User: The target is a DUF2507 domain-containing protein from Bacillaceae. Its site is mostly helical, with a hydrophobic patch flanked by basic and acidic side chains.

Target sequence: MSDLTSLEEKTQVESDPLTVPAYGYELIREILIPELLGRDTPDLLYWAGKRIARLFPLNAVEEAYAFFQKVGWGNLEVVKQTKNEIIYQLSSELIEKRLKEKGKCTFQLEAGYLAQQYEQTKKVIAEAFEDPKRKEKKVTITVRWDSKDPIEE

Starting minibinder, 65 residues: MSEREAVLAILRALQALARLIDDGLEWDLEHRPGISGAERRERQRLLRHIQEVMRELARMIREVS

Predicted complex (target, then binder):
Amino acid sequence: MSDLTSLEEKTQVESDPLTVPAYGYELIREILIPELLGRDTPDLLYWAGKRIARLFPLNAVEEAYAFFQKVGWGNLEVVKQTKNEIIYQLSSELIEKRLKEKGKCTFQLEAGYLAQQYEQTKKVIAEAFEDPKRKEKKVTITVRWDSKDPIEE
Amino acid sequence: MSEREAVLAILRALQALARLIDDGLEWDLEHRPGISGAERRERQRLLRHIQEVMRELARMIREVS
Repeated sequence: MSDLTSLEEKTQVESDPLTVPAYGYELIREILIPELLGRDTPDLLYWAGKRIARLFPLNAVEEAYAFFQKVGWGNLEVVKQTKNEIIYQLSSELIEKRLKEKGKCTFQLEAGYLAQQYEQTKKVIAEAFEDPKRKEKKVTITVRWDSKDPIEE
Repeated sequence: MSEREAVLAILRALQALARLIDDGLEWDLEHRPGISGAERRERQRLLRHIQEVMRELARMIREVS
């Protein structure tokens, strides 16, 4: 038994998933990008998010949950939904850390992504807005649309 | 991978981000109707800003290369 286990470890390279330190990801997201984009970082990231959504369209908005997990954007949960509005709560260990620190942070990348996914899946004009909740250490993202506002192509 | 190669990879990734932003703003300015004059001016301001960023990134890449 022990010999077989030892042989498997010796002859089969354990294929761990490739990972990177969270600090490296945070360095790019929270230091390098804001230094590059300056005061307009939230507005510019909103447009980047919309472009990402156009490059990687979803078949249904519910697929956004898996995408957020895949790219490390966090856990996306519905808080409230009405006919023309949905309110998400976004959370993760990284988000808690960002909101605990005094510096500014933005989640407009995620907001723009969601707004665009709603536009292209529902054929509407949509907007999204971030609302960081520092006491709760989570982010509220509101997506609003009007089914009477067609998107011209 | 050398340190220089790693720096270039990061700079090129940032350049790709800047191009994404530029493409989105240019497309919206050309195709979305009903945009107010104030909205158009703000998007044009953002477009000029990202174009300055793209020029700076190009310069940084040349310096590292």

How do the two fit together?

Advisor: Two binder helices cover the target's Ile33, Leu36, Leu37, Leu44, Trp47 and Ala48. The target's Arg51 and Arg54 lie by the first helix, and its Asp40 and Asp43 by the second. All structures and binding effects here are computed rather than measured, so they may be mistaken.

User: Call the best design so far the reference. What do the binder replacements Trp27→Glu/Glu39→Lys do?

Advisor: Trp27, in the first helix, rests against the target's Arg54, while Glu39, in the second, has no stable partner. Predicted affinity is higher, and this variant becomes the reference. Glu27 forms salt bridges with the target's Arg51 and Arg54, and Lys39 with its Glu127. Matching charges probably explains the gain, though neither replacement can be credited separately.

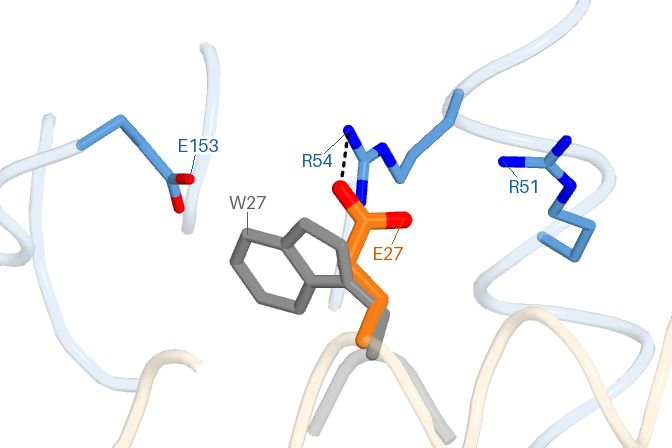
Trp27→Glu near the target's Arg51, Arg54 and Glu153, with the old side chain gray, the new one orange and target residues blue. These views use one predicted model apiece and draw its polar contacts as dashes; some don't hold up in repeat predictions, and the text doesn't count them.

User: What about Glu26→Thr?

Advisor: Glu26, in the first helix, makes no lasting contact with the target. The replacement is expected to help and is carried forward. Thr26 makes none either, so contacts do not explain the gain.

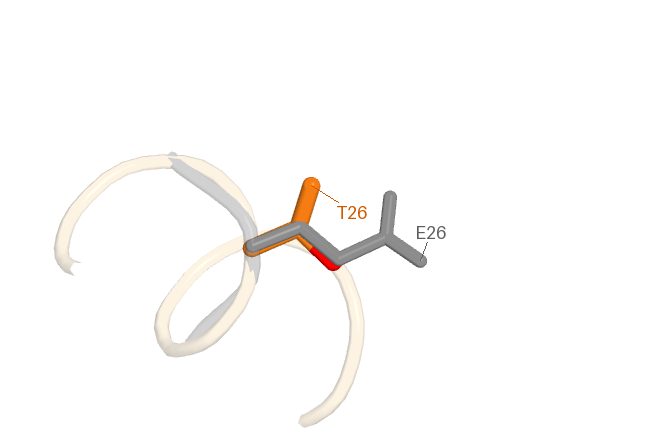
Glu26→Thr, with no target residue near enough to draw.

User: And Leu20→Ala/Arg45→Glu?

Advisor: Leu20 leans on the target's Arg51, and Arg45, in the second helix, pairs with its Asp40. The modelled interface deteriorates sharply, so the reference stands. Ala20 still touches Arg51, but Glu45 has no partner. Reduced packing or an acid placed near Asp40 could be responsible.

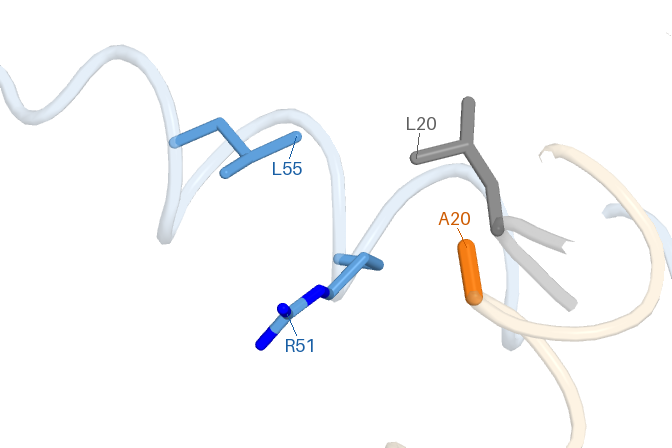
Leu20→Ala beside the target's Arg51 and Leu55.

User: How does Glu27→Asp/Lys39→Arg/His49→Asn/Leu57→Ile fare?

Advisor: Glu27 and Lys39 pair with the target's Arg54 and Glu127. In the second helix, His49 hydrogen-bonds to the target's Asp40 and Leu37 backbone and touches its Leu44, while Leu57 meets its Leu36. Predicted affinity is lower, and the variant is dropped. Arg39 and Ile57 keep their partners, but Asp27 loses its bridge and Asn49 retains only the Asp40 bond. The shorter side chains may lack reach.

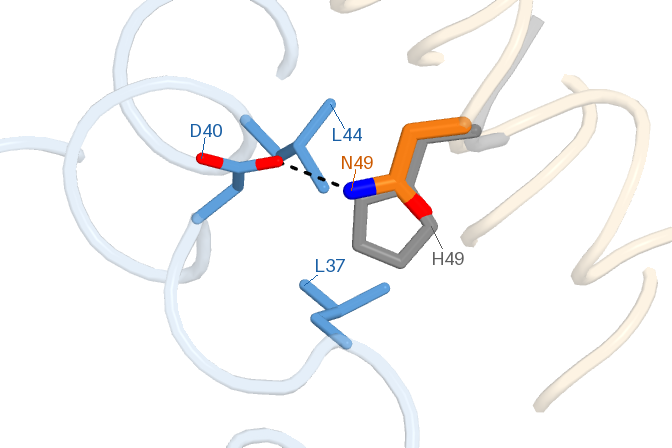
His49→Asn among the target's Leu37, Asp40 and Leu44.

User: What happens with Leu46→Ala?

Advisor: Leu46, in the second helix, nestles against the target's Asp40, Asp43 and Leu44. This replacement is expected to hurt badly and is not kept. The binder can no longer be placed reliably, which suggests that leucine's bulk anchors this helix.

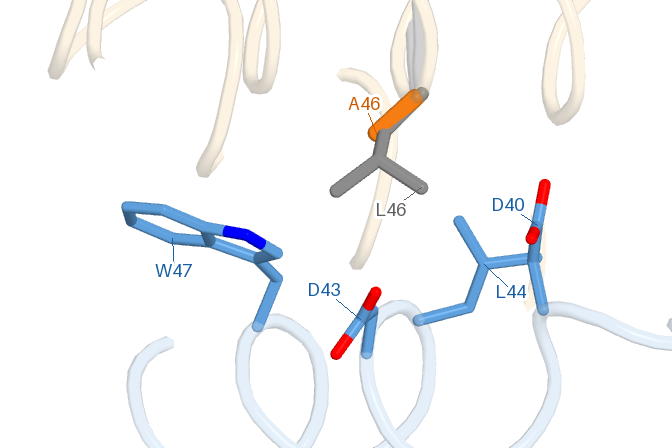
Leu46→Ala with the target's Asp40, Asp43, Leu44 and Trp47.

User: And Gly24→Glu?

Advisor: Gly24, in the first helix, only grazes the target's Trp47. The modelled interface improves, giving a new reference. Glu24 lies along the target's Trp47, Lys50, Arg51 and Arg54 and forms salt bridges with both arginines, while the binder's Glu27 loses its bridge to Arg54. Glutamate seems to fill vacant space and bring a complementary charge.

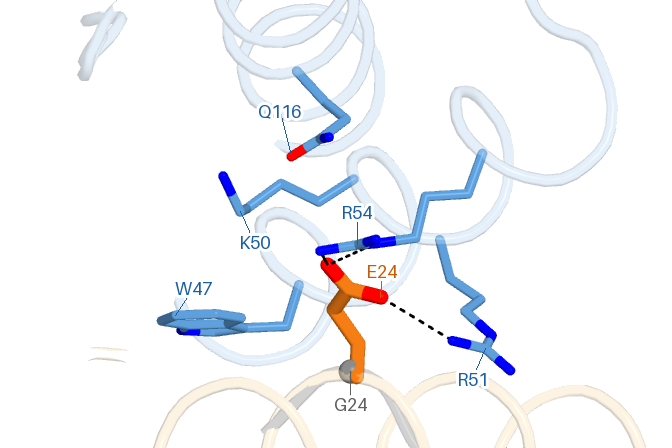
Gly24→Glu facing the target's Trp47, Lys50, Arg51 and Arg54.

User: What of Leu25→Trp/Asp28→Ile/Lys39→Arg/Arg45→Tyr?

Advisor: Leu25 and Asp28 both contact the target's Trp47, while Lys39 and Arg45 pair with its Glu127 and Asp40. Predicted affinity is far lower, so the reference stays. No dependable binding arrangement emerges. Crowding around Trp47 or losing the Asp40 bridge is plausible, but the effects cannot be separated.

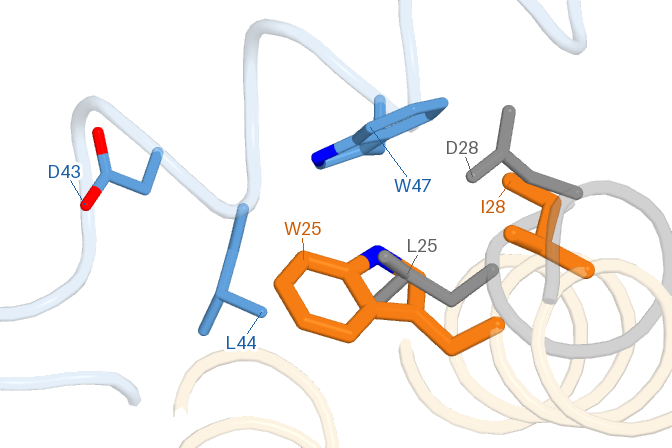
Leu25→Trp/Asp28→Ile near the target's Asp43, Leu44 and Trp47.

User: How about Leu14→Tyr/Glu24→Asp/Glu27→Asp/Arg43→Leu?

Advisor: Leu14 touches the target's Leu32 and Leu36, and Arg43 its Trp47. Glu24 bridges the target's Arg51 and Arg54, which Glu27 merely brushes. Together these replacements are expected to hurt greatly, and none is kept. The binder's position becomes uncertain, so a crowded tyrosine or a shortened acid at position 24 is only a possible cause.

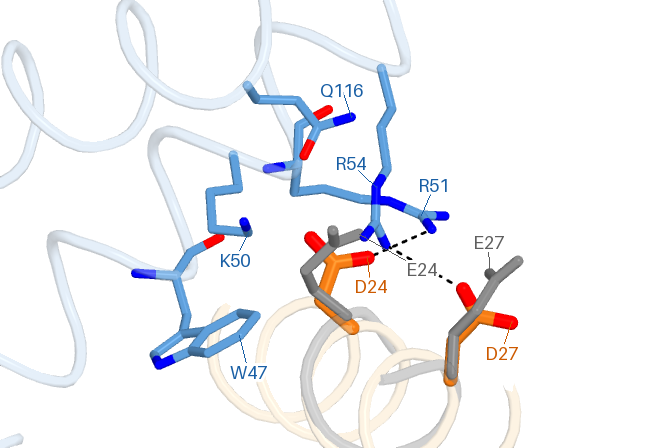
Glu24→Asp/Glu27→Asp by the target's Trp47, Lys50, Arg51 and Arg54.

User: What does Glu27→Trp do?

Advisor: Glu27 only skims the target's Arg51 and Arg54. Predicted affinity is essentially unchanged, and the reference keeps glutamate. Trp27 lies against Arg54, as at the start. With the binder's Glu24 engaging both arginines, a second acid is apparently dispensable.

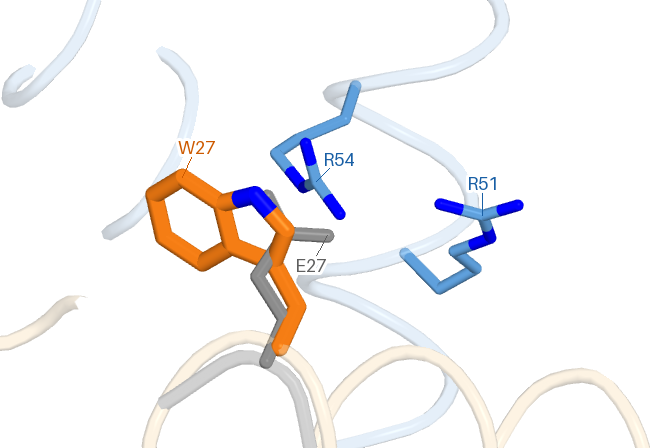
Glu27→Trp beside the target's Arg51 and Arg54.

User: And Glu24→Asp/Leu25→Val?

Advisor: Both residues touch the target's Trp47, and Glu24 also engages its Lys50, Arg51 and Arg54. The modelled interface deteriorates severely, leaving the reference in place. The structure is too uncertain to give new contacts. Both side chains lose reach and favor a helix less, and either effect might matter.

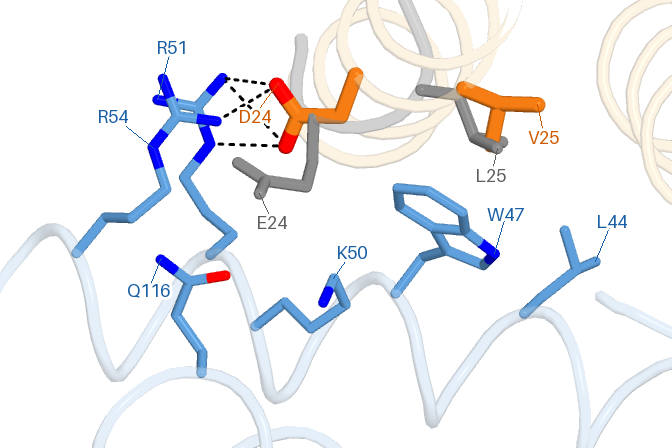
Glu24→Asp/Leu25→Val with the target's Leu44, Trp47, Arg51 and Arg54.

User: What comes of Ala13→Gln/Asp22→Asn/Glu27→Trp/Asp28→Ser?

Advisor: All sit in the first helix. Ala13 and Asp22 have no stable target partners, Glu27 brushes the target's arginines, and Asp28 touches its Trp47. Predicted affinity is higher, and all four enter the reference. Trp27 meets the target's Arg54 and Ser28 keeps the Trp47 contact, while Gln13 and Asn22 stay unengaged and Leu14 loses the target's Leu32. Glu27→Trp alone makes little difference, so the others probably contribute, but the contacts do not show how.

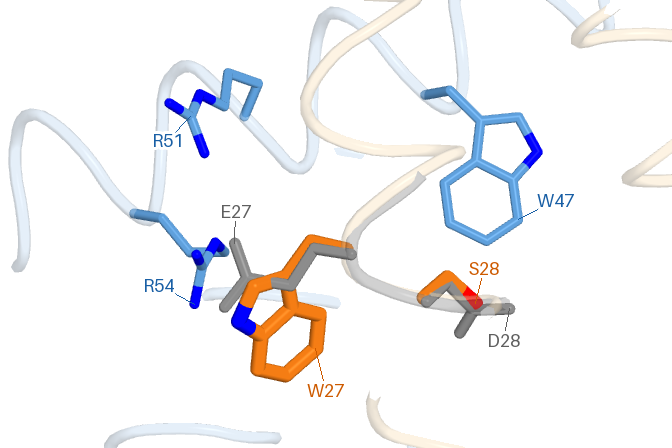
Glu27→Trp/Asp28→Ser near the target's Trp47, Arg51 and Arg54.

User: What about Leu57→Trp?

Advisor: Leu57 sits against the target's Leu36. The replacement is expected to hurt considerably and is discarded. Trp57 still touches Leu36, but the target's Leu37 now meets the binder's Ile21 instead of its Val53. A salt bridge that the reference makes from binder Asp23 to target Arg51 also disappears. The large ring may shift the whole binder.

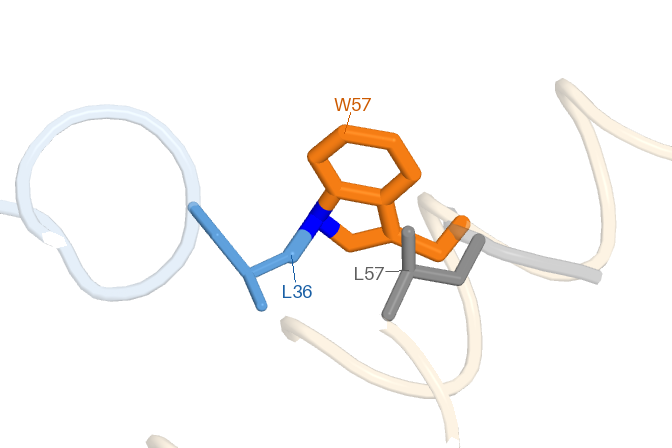
Leu57→Trp next to the target's Leu36.

User: And Ile21→Phe/Val53→Glu?

Advisor: Ile21, in the first helix, contacts the target's Leu44 and Ala48, and Val53, in the second, its Leu36 and Leu37. Predicted affinity is much lower, so the reference holds. The binder finds no well-defined placement. Phenylalanine may be too bulky, and glutamate would put a charge against hydrophobic leucines.

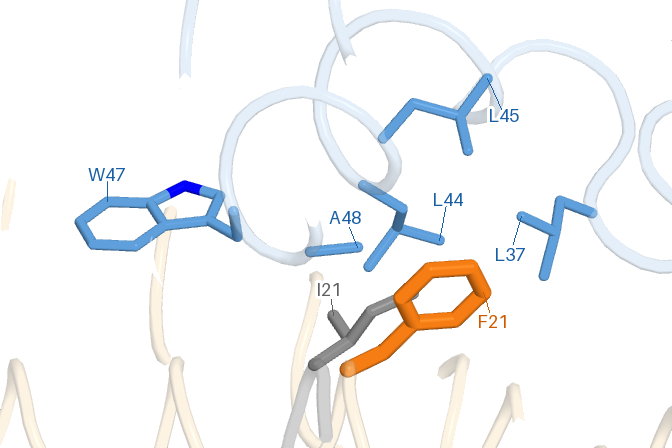
Ile21→Phe among the target's Leu37, Leu44, Trp47 and Ala48.

User: How does Glu24→Tyr/Lys39→Asn turn out?

Advisor: Glu24 bridges the target's Arg51 and Arg54, and Lys39 its Glu127. The modelled interface deteriorates greatly, and neither replacement is kept. Tyr24 covers the target's Trp47 and basic patch and hydrogen-bonds to its Gln116, while Asn39 has no partner. Both positions lose their salt bridges, as does the binder's Asp23. The added contact apparently cannot make up for the lost charge pairing.

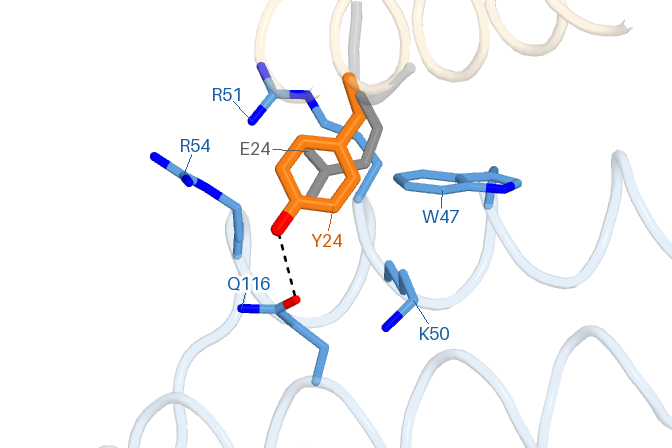
Glu24→Tyr with the target's Trp47, Lys50, Arg51, Arg54 and Gln116.

User: What of Glu24→Asp/Val53→Pro?

Advisor: Glu24 spans the target's Trp47, Lys50, Arg51 and Arg54, and Val53 covers its Leu36 and Leu37. Predicted affinity is far lower, and the reference remains. Asp24 touches Trp47 and Arg51 but bridges only Arg54, while Pro53 keeps both leucines. The binder's Asp23 loses its bridge, and His49 loses the target's Leu44. Proline may distort the second helix, and aspartate may be too short.

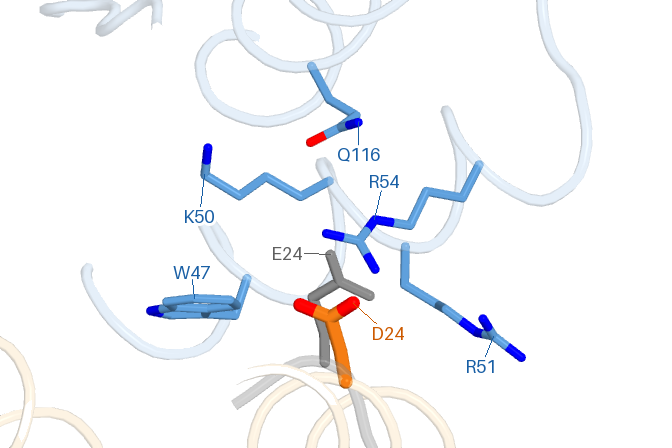
Glu24→Asp facing the target's Trp47, Lys50, Arg51 and Arg54.

User: And Ile21→Leu?

Advisor: Ile21 fits against the target's Leu44 and Ala48. The replacement is expected to hurt substantially, so isoleucine stays. Leu21 additionally reaches the target's Leu37 and Trp47, but the binder's Asp23 and His49 lose the target's Arg51 and Leu44, respectively. Different branching probably changes how the helices sit, even with the same side-chain size.

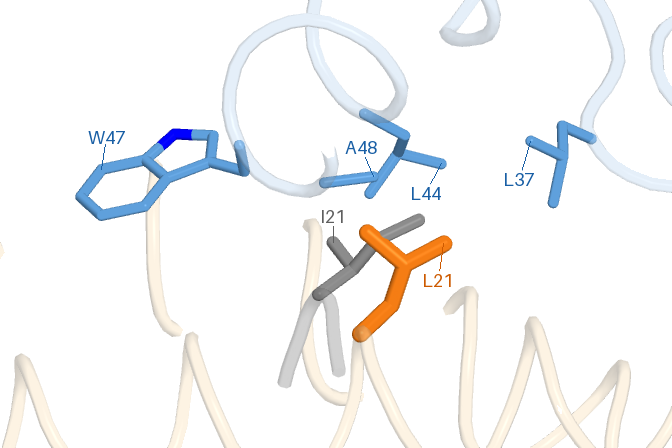
Ile21→Leu among the target's Leu37, Leu44, Trp47 and Ala48.

User: What does Trp27→Gln do?

Advisor: Trp27 lies on the target's Arg54. The modelled interface deteriorates, so tryptophan is retained. Gln27 hydrogen-bonds to the target's Arg51 and Arg54. Elsewhere, Leu14 regains the target's Leu32 and Val53 loses its Leu37. Glutamine offers neither tryptophan's broad ring nor glutamate's charge, which may explain the decline.

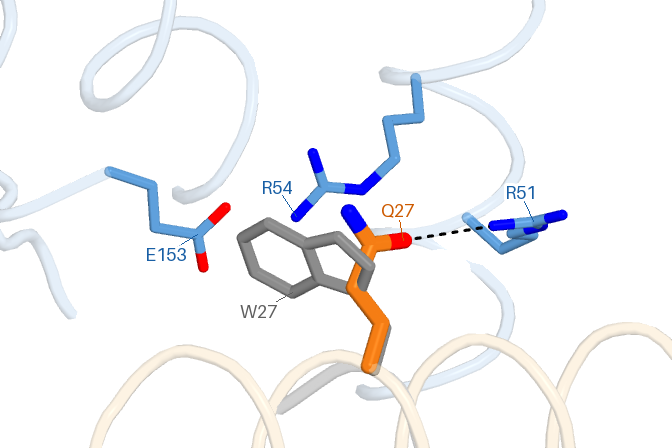
Trp27→Gln near the target's Arg51, Arg54 and Glu153.

User: How about His49→Leu?

Advisor: His49 hydrogen-bonds to the target's Asp40 and Leu37 backbone and touches its Leu44. Predicted affinity is about level, and the reference keeps histidine. Leu49 simply rests against Asp40. The binder's Asp23 gains packing against the target's Arg51, Ile50 loses Leu44, and Glu42 approaches the like-charged Asp40. Histidine's hydrogen bonds therefore seem replaceable, perhaps by nonpolar contact.

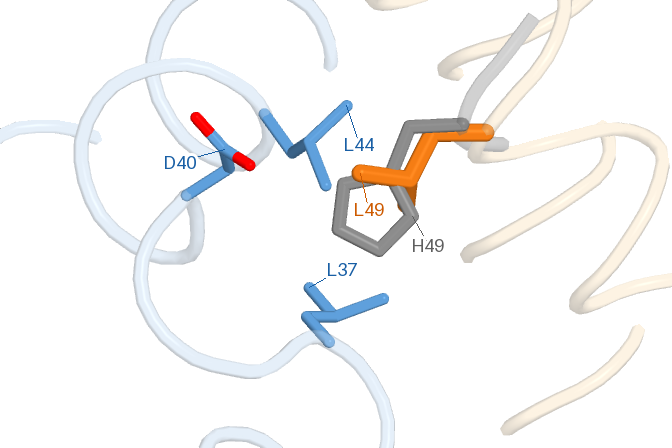
His49→Leu beside the target's Leu37, Asp40 and Leu44.

User: Which design is best overall?

Advisor: It is the reference carrying Ala13→Gln/Asp22→Asn/Gly24→Glu/Glu26→Thr/Asp28→Ser/Glu39→Lys, with position 27 back at tryptophan. Its predicted affinity is far higher than that of the starting design, and its interface is modelled with confidence.

Its sequence: MSEREAVLAILRQLQALARLINDELTWSLEHRPGISGAKRRERQRLLRHIQEVMRELARMIREVS

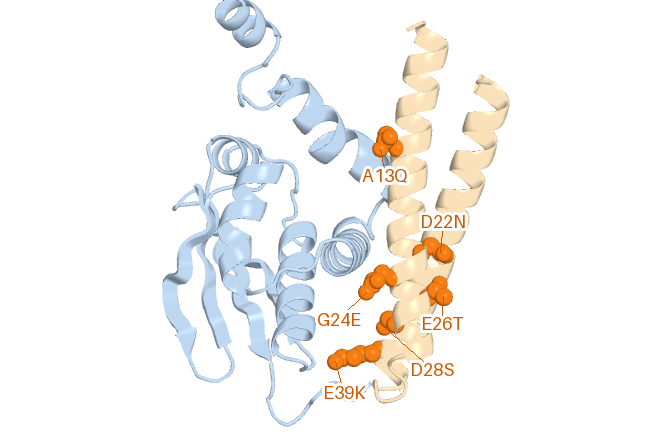
The whole final complex, with the target pale blue, the binder pale orange and side chains that differ from the start as orange spheres.

User: What does this target want from a binder?

Advisor: The predictions favor closely fitting aliphatic side chains over the hydrophobic patch. Single replacements support the binder's Ile21, Leu46 and Leu57, and Leu14, Leu17, Leu25, Ile50 and Val53 extend that surface.

Around it, they favor complementary charge, most clearly the binder's Glu24 against the target's Arg51 and Arg54. The binder's Asp23, Arg32, Lys39 and Arg45 pair with the target's Arg51, Glu119, Glu127 and Asp40, respectively, though no variant isolates their contributions. With Glu24 present, position 27 accepts tryptophan or glutamate, and position 49 histidine or leucine.

The predictions argue against leucine at 21, glutamine at 27, alanine at 46 and tryptophan at 57. Less certainly, because these occur only in combinations, they disfavor aspartate or tyrosine at 24, glutamate or proline at 53, and giving up Leu25 or Arg45.